# Side-chain changes in a minibinder against an HTH LytTR-type domain

The target is an HTH LytTR-type domain-containing protein from Bacillota.

Target sequence: MKIICAPDHLDTLKSMLREYQQLDIVIVEKGFDYEGMCYYFSMEHIEDLILYLQSLHQKYVLCYADEKQYKLLPQQIDFIEGYSQEAFVHSEHLQYQIYQKLYELEEKLKPYGFVRINKSTLVNIHKIESIIPEVQRRYILTLKSQKKLLLTRYYVKDFMEALRRDTL

Starting binder sequence: MVQELIKTLKELASEIKNEHEKLYVEDVIVLVKVGLLKTAIEFIVAASKQLMLNREKNPEIEKYLKILSEVKKKIEEILQ

Computed backbone of the complex, before any changes:
Amino acid sequence: MKIICAPDHLDTLKSMLREYQQLDIVIVEKGFDYEGMCYYFSMEHIEDLILYLQSLHQKYVLCYADEKQYKLLPQQIDFIEGYSQEAFVHSEHLQYQIYQKLYELEEKLKPYGFVRINKSTLVNIHKIESIIPEVQRRYILTLKSQKKLLLTRYYVKDFMEALRRDTL
Amino acid sequence: MVQELIKTLKELASEIKNEHEKLYVEDVIVLVKVGLLKTAIEFIVAASKQLMLNREKNPEIEKYLKILSEVKKKIEEILQ
């Protein structure tokens, strides 16, 4: 990302837009010029810039079912299970195959509320309906779909941190 | 009112010597902070059961159980 703005706005914009820095675009504050493709914004209406960047930054998960390709948004995904060199994406009662490792998906989807809950599973915390404690600091997660998942002791700290970071 | 509950739970966690027992109380604190109050009640029950395992060895356990019971009651009143 290239930012053309008043000098006293640069640090604020860098902090505010940190998650979008990887986008190959030019943004220009109104009152400045750029020769080329760019997006003009104002600090007074900064929310319009954020919405625009969100529309470009939309990360989808490329999945397969019945040899057909599907694009899933993170908010469509309930949980992901990893087996060897592949993963299975669960959305509602449908299952999709994806050819990525679980740790790669964990990193990509962390900003969307995904967290590791055991060796083989990522959950979307926004899809959790209830959490019931078991013995030895293990927890049963019931999703809105009624699927039950196991949160194991080693992952409890990271899970609780994900809950803390999430906005209501 | 919720912030008073968090303060009480943090003080309790700081008094508990056993790290395993402390972690149960810390999980309750997180659930209260994020507004999952119904789930926090279930975790208070689990924390209480865990504390009861050392009841005969540590006389302070009865104090801790009373504090958790009072917090549970106050959360139940909020959910009413």

Every structure and outcome described here is a computed prediction, not a measurement.

## Design 1: L31I

L31, in the binder's second helix, makes no steady contact with the target. Against the running best, here the starting binder, L31I likely wins on binding.

I31 grazes the target's I131, M160 and L163. Isoleucine branches closer to the backbone than leucine, which may fit it better to this hydrophobic patch. The change is carried forward.

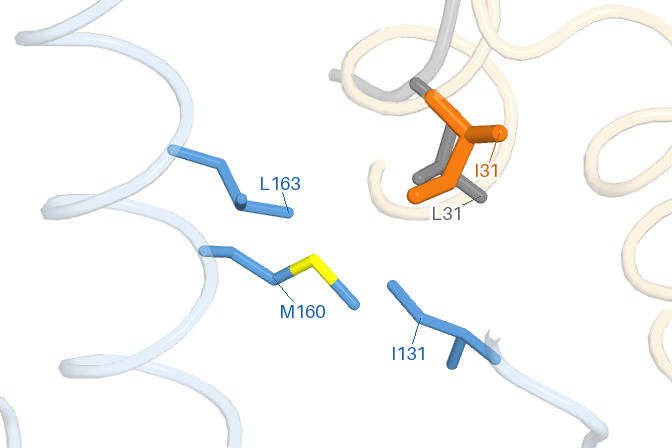
L31I beside target I131, M160 and L163, with the old side chain gray, the new one orange and the target's residues blue. In every panel, a dashed line is a polar contact in that particular model; some don't hold up in repeat predictions, and the text doesn't count them.

## Design 2: D27Q

Binder D27 forms a salt bridge with target R137, hydrogen-bonds to Y139 and rests against M160. The D27Q variant's predicted binding is weaker than that of the running best.

Q27 keeps the Y139 and M160 contacts but loses the salt bridge. Elsewhere, binder T39 gains a hydrogen bond to the backbone of target I131, while binder V30 leaves M160. The lost charge is the likeliest cause, and D27 stays.

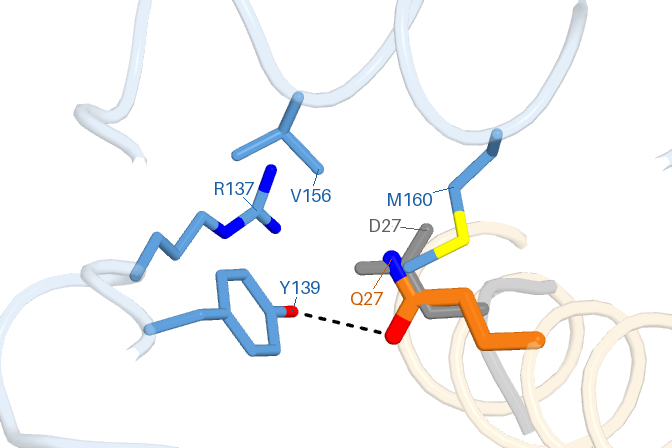
D27Q with target R137, Y139, V156 and M160.

## Design 3: I31K

Lysine replaces binder I31, which lightly contacts target I131, M160 and L163. The I31K variant is expected to bind far less tightly than the running best.

The complex cannot be modelled with confidence, so there are no new contacts to interpret. A charge is presumably costly to bury among nonpolar side chains. I31 stays.

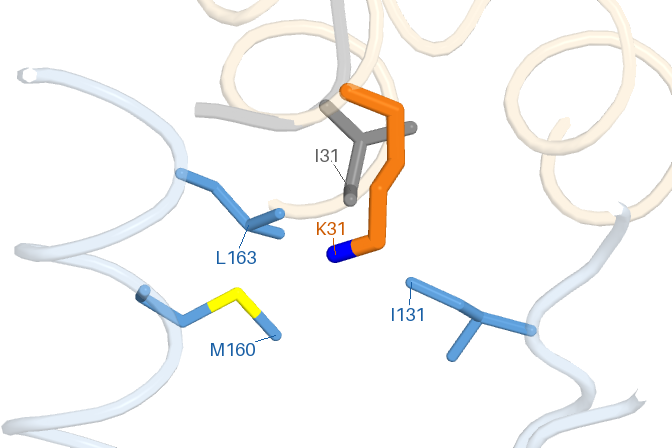
I31K with target I131, M160 and L163.

## Design 4: V30T

Binder V30 lies against target M160. In the V30T variant, predicted recognition of the target is about the same as in the running best.

T30 keeps the M160 contact, and it also touches and hydrogen-bonds to target R164. Threonine is shaped much like valine, and the new bond may only repay the cost of taking its hydroxyl out of water. V30 is retained.

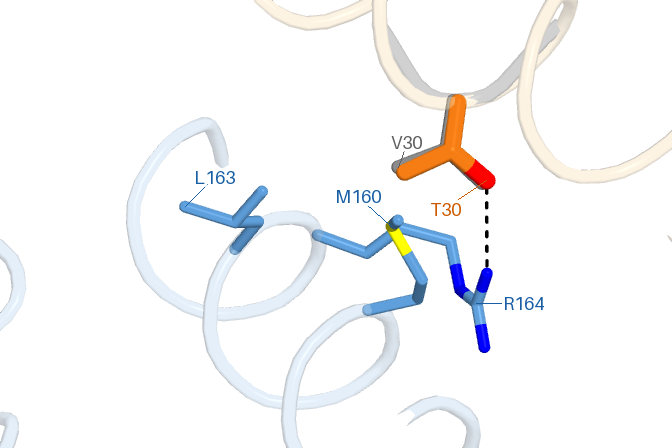
V30T with target M160, L163 and R164.

## Design 5: Y24W

Binder Y24 leans on target R137 and hydrogen-bonds to the backbone of the target's loop residues Q136 and R137. The Y24W variant is modelled as a worse binder than the running best.

No reliable placement emerges, so the reason is uncertain. Tryptophan's larger ring system may be hard to accommodate beside this loop. The change is dropped.

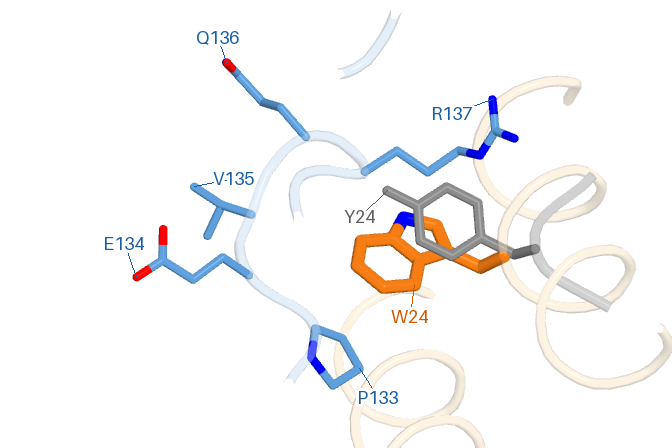
Y24W with the target stretch from P133 to R137.

## Design 6: K33E

Binder K33, in the second helix, has no steady partner in the running best, though in the starting complex it sits near the like charge of target R164. Against the running best, K33E likely wins on binding by a wide margin.

E33 forms a salt bridge with R164, and binder V34 also comes to rest against that arginine. Reversing the charge probably turns a repulsion into an attraction. K33E is carried forward with L31I.

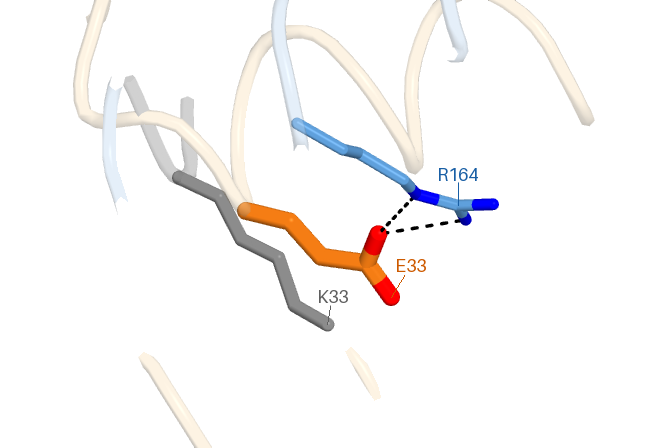
K33E with target R164.

## Design 7: E33D and V34L

Binder E33 pairs with target R164, while binder V34 sits against L163, R164 and T167 on a target helix. With E33D and V34L together, computed binding is much weaker than that of the running best.

D33 has no steady contact, and L34 keeps L163 and R164 but loses T167. Aspartate may be too short to reach the arginine, and leucine may fit less well, but their effects cannot be separated. Neither is kept.

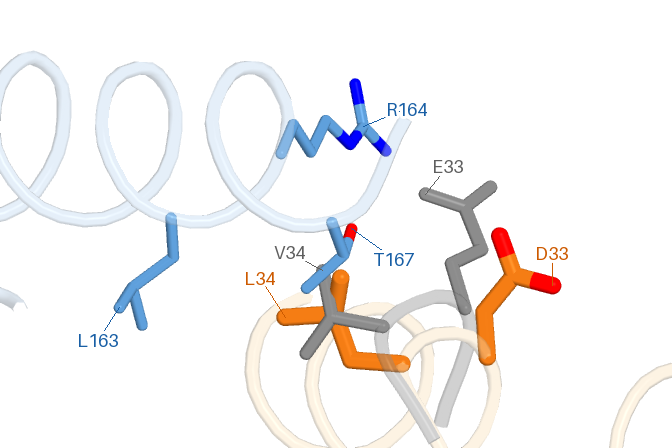
E33D and V34L with target L163, R164 and T167.

## Design 8: V34A

Here binder V34, which touches target L163, R164 and T167, changes alone. In the V34A variant, predicted recognition of the target is far poorer than in the running best.

A34 reaches only T167. Valine's two extra methyl groups apparently supply important packing against the target helix. V34 stays.

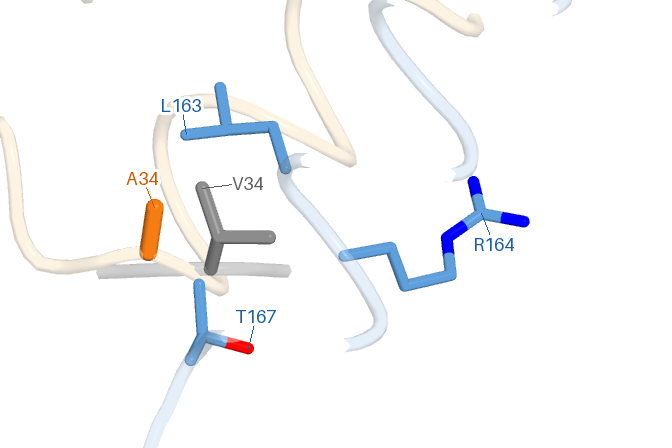
V34A with target L163, R164 and T167.

## Design 9: E33R

Arginine replaces binder E33, the salt-bridge partner of target R164. The E33R variant is predicted to be a much worse binder than the running best.

R33 puts a positive charge near R164. Binder V30 also loses contact with R164, and binder V34 with target L163. Repulsion probably loosens the neighbouring packing, and the change is dropped.

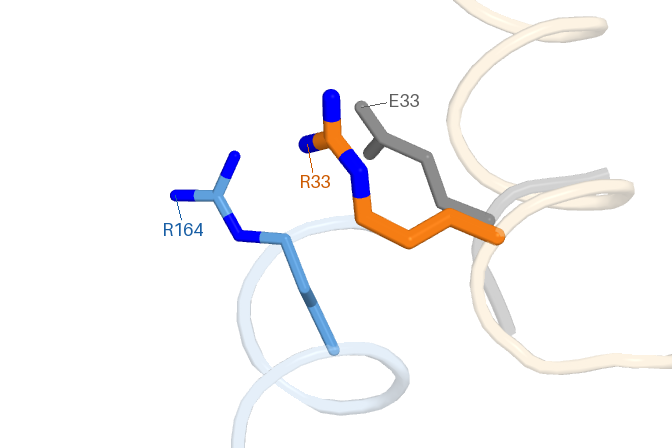
E33R with target R164.

## Design 10: E33Y

Binder E33, still paired with target R164, now becomes tyrosine. Against the running best, E33Y likely loses on binding.

Y33 lies against R164 without a salt bridge, and binder V30 and V34 both lose touch with that arginine. The neutral ring costs less than a positive side chain does, which suggests that charge matters here, provided it can reach its partner. E33 stays.

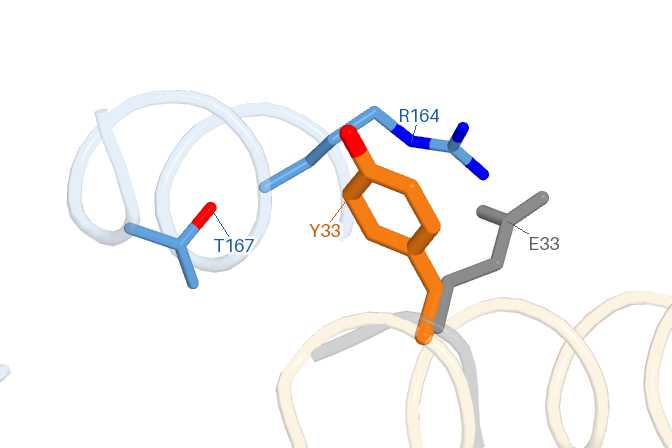
E33Y with target R164 and T167.

## Design 11: D27G and A46L

Binder D27 engages target R137, Y139 and M160, while A46, in the binder's third helix, touches target P133. With D27G and A46L, predicted binding is far weaker than that of the running best.

The binder finds no dependable position on the target. Glycine removes the carboxylate and tends to destabilize helices, and leucine may sit awkwardly beside P133. Either change or both could be responsible, and neither is kept.

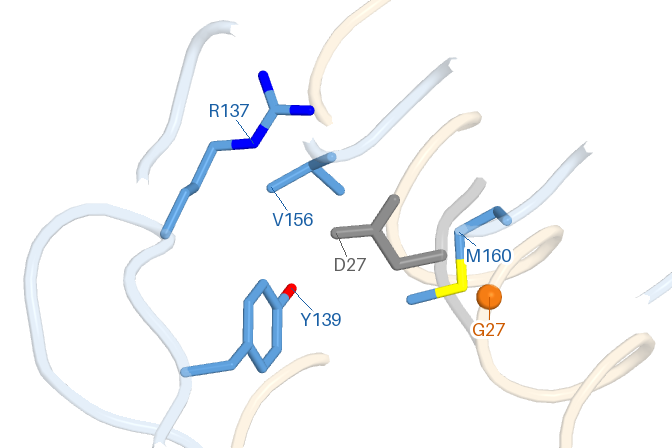
D27G with target R137, Y139, V156 and M160.

## Design 12: Y24Q and A46M

Binder Y24 rests on target R137 and hydrogen-bonds to its backbone, and binder A46 touches target P133. The variant with Y24Q and A46M is expected to bind more tightly than the running best.

Q24 only brushes target R137 and Y139, while M46 covers both P133 and E134 on a target strand. Binder H20 and T39 gain contacts with target Q136 and I131, respectively, while binder I31 and V34 lose theirs with M160 and R164.

Methionine's reach may help, or the smaller glutamine may let the binder settle differently against the loop. Neither can be credited alone, and both are carried forward.

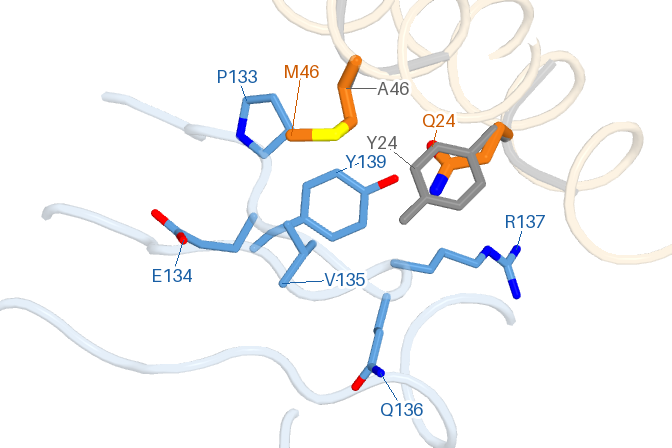
Y24Q and A46M with target P133 to R137 and Y139.

## Design 13: M46L

Binder M46 lies across target P133 and E134. In the M46L variant, modelled recognition of the target is much poorer than in the running best.

L46 touches the same residues, and binder I31 even regains target M160, so the contacts do not explain the loss. A flexible, unbranched side chain may simply follow the strand's surface better. M46 stays.

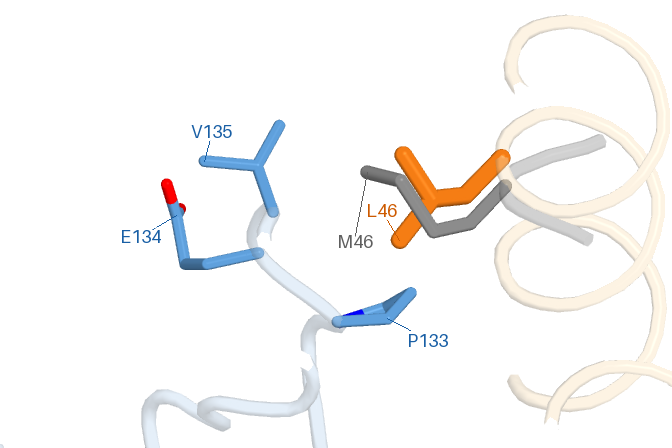
M46L with target P133, E134 and V135.

## Design 14: L23Q and V30R

Binder L23 sits against target R137, and binder V30 against target M160 and R164. The variant with L23Q and V30R is computed to be a far worse binder than the running best.

The modelled complex is too uncertain to show contacts. R30 would bring bulk and positive charge close to R164, and Q23 would offer R137 less nonpolar surface, but the share of each is unknown. Both are dropped.

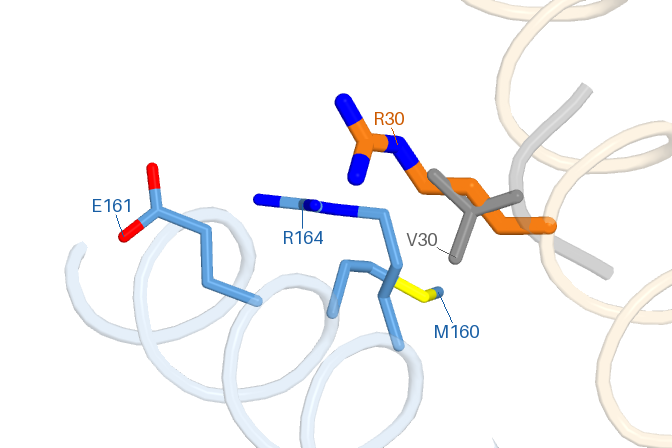
V30R with target M160, E161 and R164.

## Design 15: E33Q and E42W

Binder E33 makes the salt bridge with target R164, and E42, in the binder's third helix, touches target P133. Against the running best, the pairing of E33Q and E42W likely loses heavily on binding.

Q33 holds R164 by a hydrogen bond only, and W42 still touches just P133. Loss of the salt bridge would fit the other results at position 33, though the bulky tryptophan may contribute too. Neither change is kept.

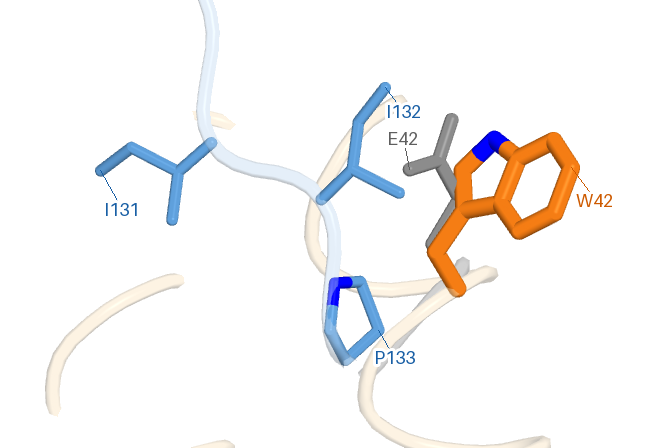
E42W with target I131, I132 and P133.

## What this target wants from a binder

The best overall is design 12, which carries Y24Q, L31I, K33E and A46M. Its predicted binding is far better than that of the starting binder, and its interface is modelled with confidence.

Final binder sequence: MVQELIKTLKELASEIKNEHEKLQVEDVIVIVEVGLLKTAIEFIVMASKQLMLNREKNPEIEKYLKILSEVKKKIEEILQ

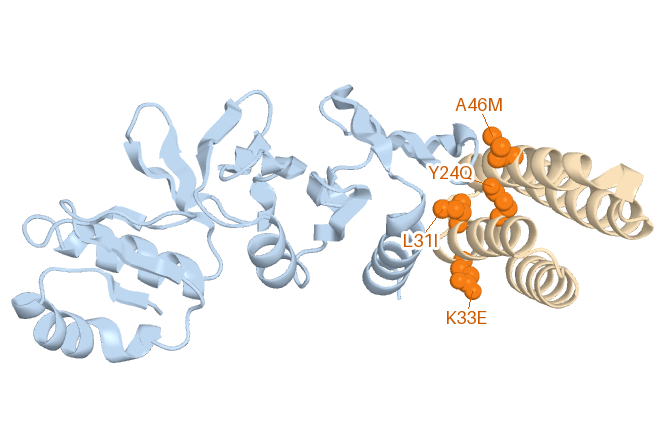
The whole final complex, with the target pale blue, the binder pale orange and the side chains that differ from the start as orange spheres.

The predictions favor an acidic side chain opposite each of two target arginines: binder D27 for R137 and binder E33 for R164. D27 also hydrogen-bonds to target Y139.

Around these pairs they favor closely fitted nonpolar side chains. On the binder's second helix, these are L23 against target R137, V30 against M160 and R164, and V34 against L163 and T167. Threonine does about as well at 30, and isoleucine is preferred at 31 despite its light contact. On the third helix, M46 lies over target P133 and E134 and is favored together with Q24. Binder F43 spans target I131, P133, Y139 and M160, but it is never varied, so its importance is inferred from contacts alone, as is that of binder H20 and T39.

The predictions disfavor removing the negative charge at binder position 27 or 33, a positive charge at 31 or 33, alanine at 34, tryptophan at 24, and leucine in place of methionine at 46.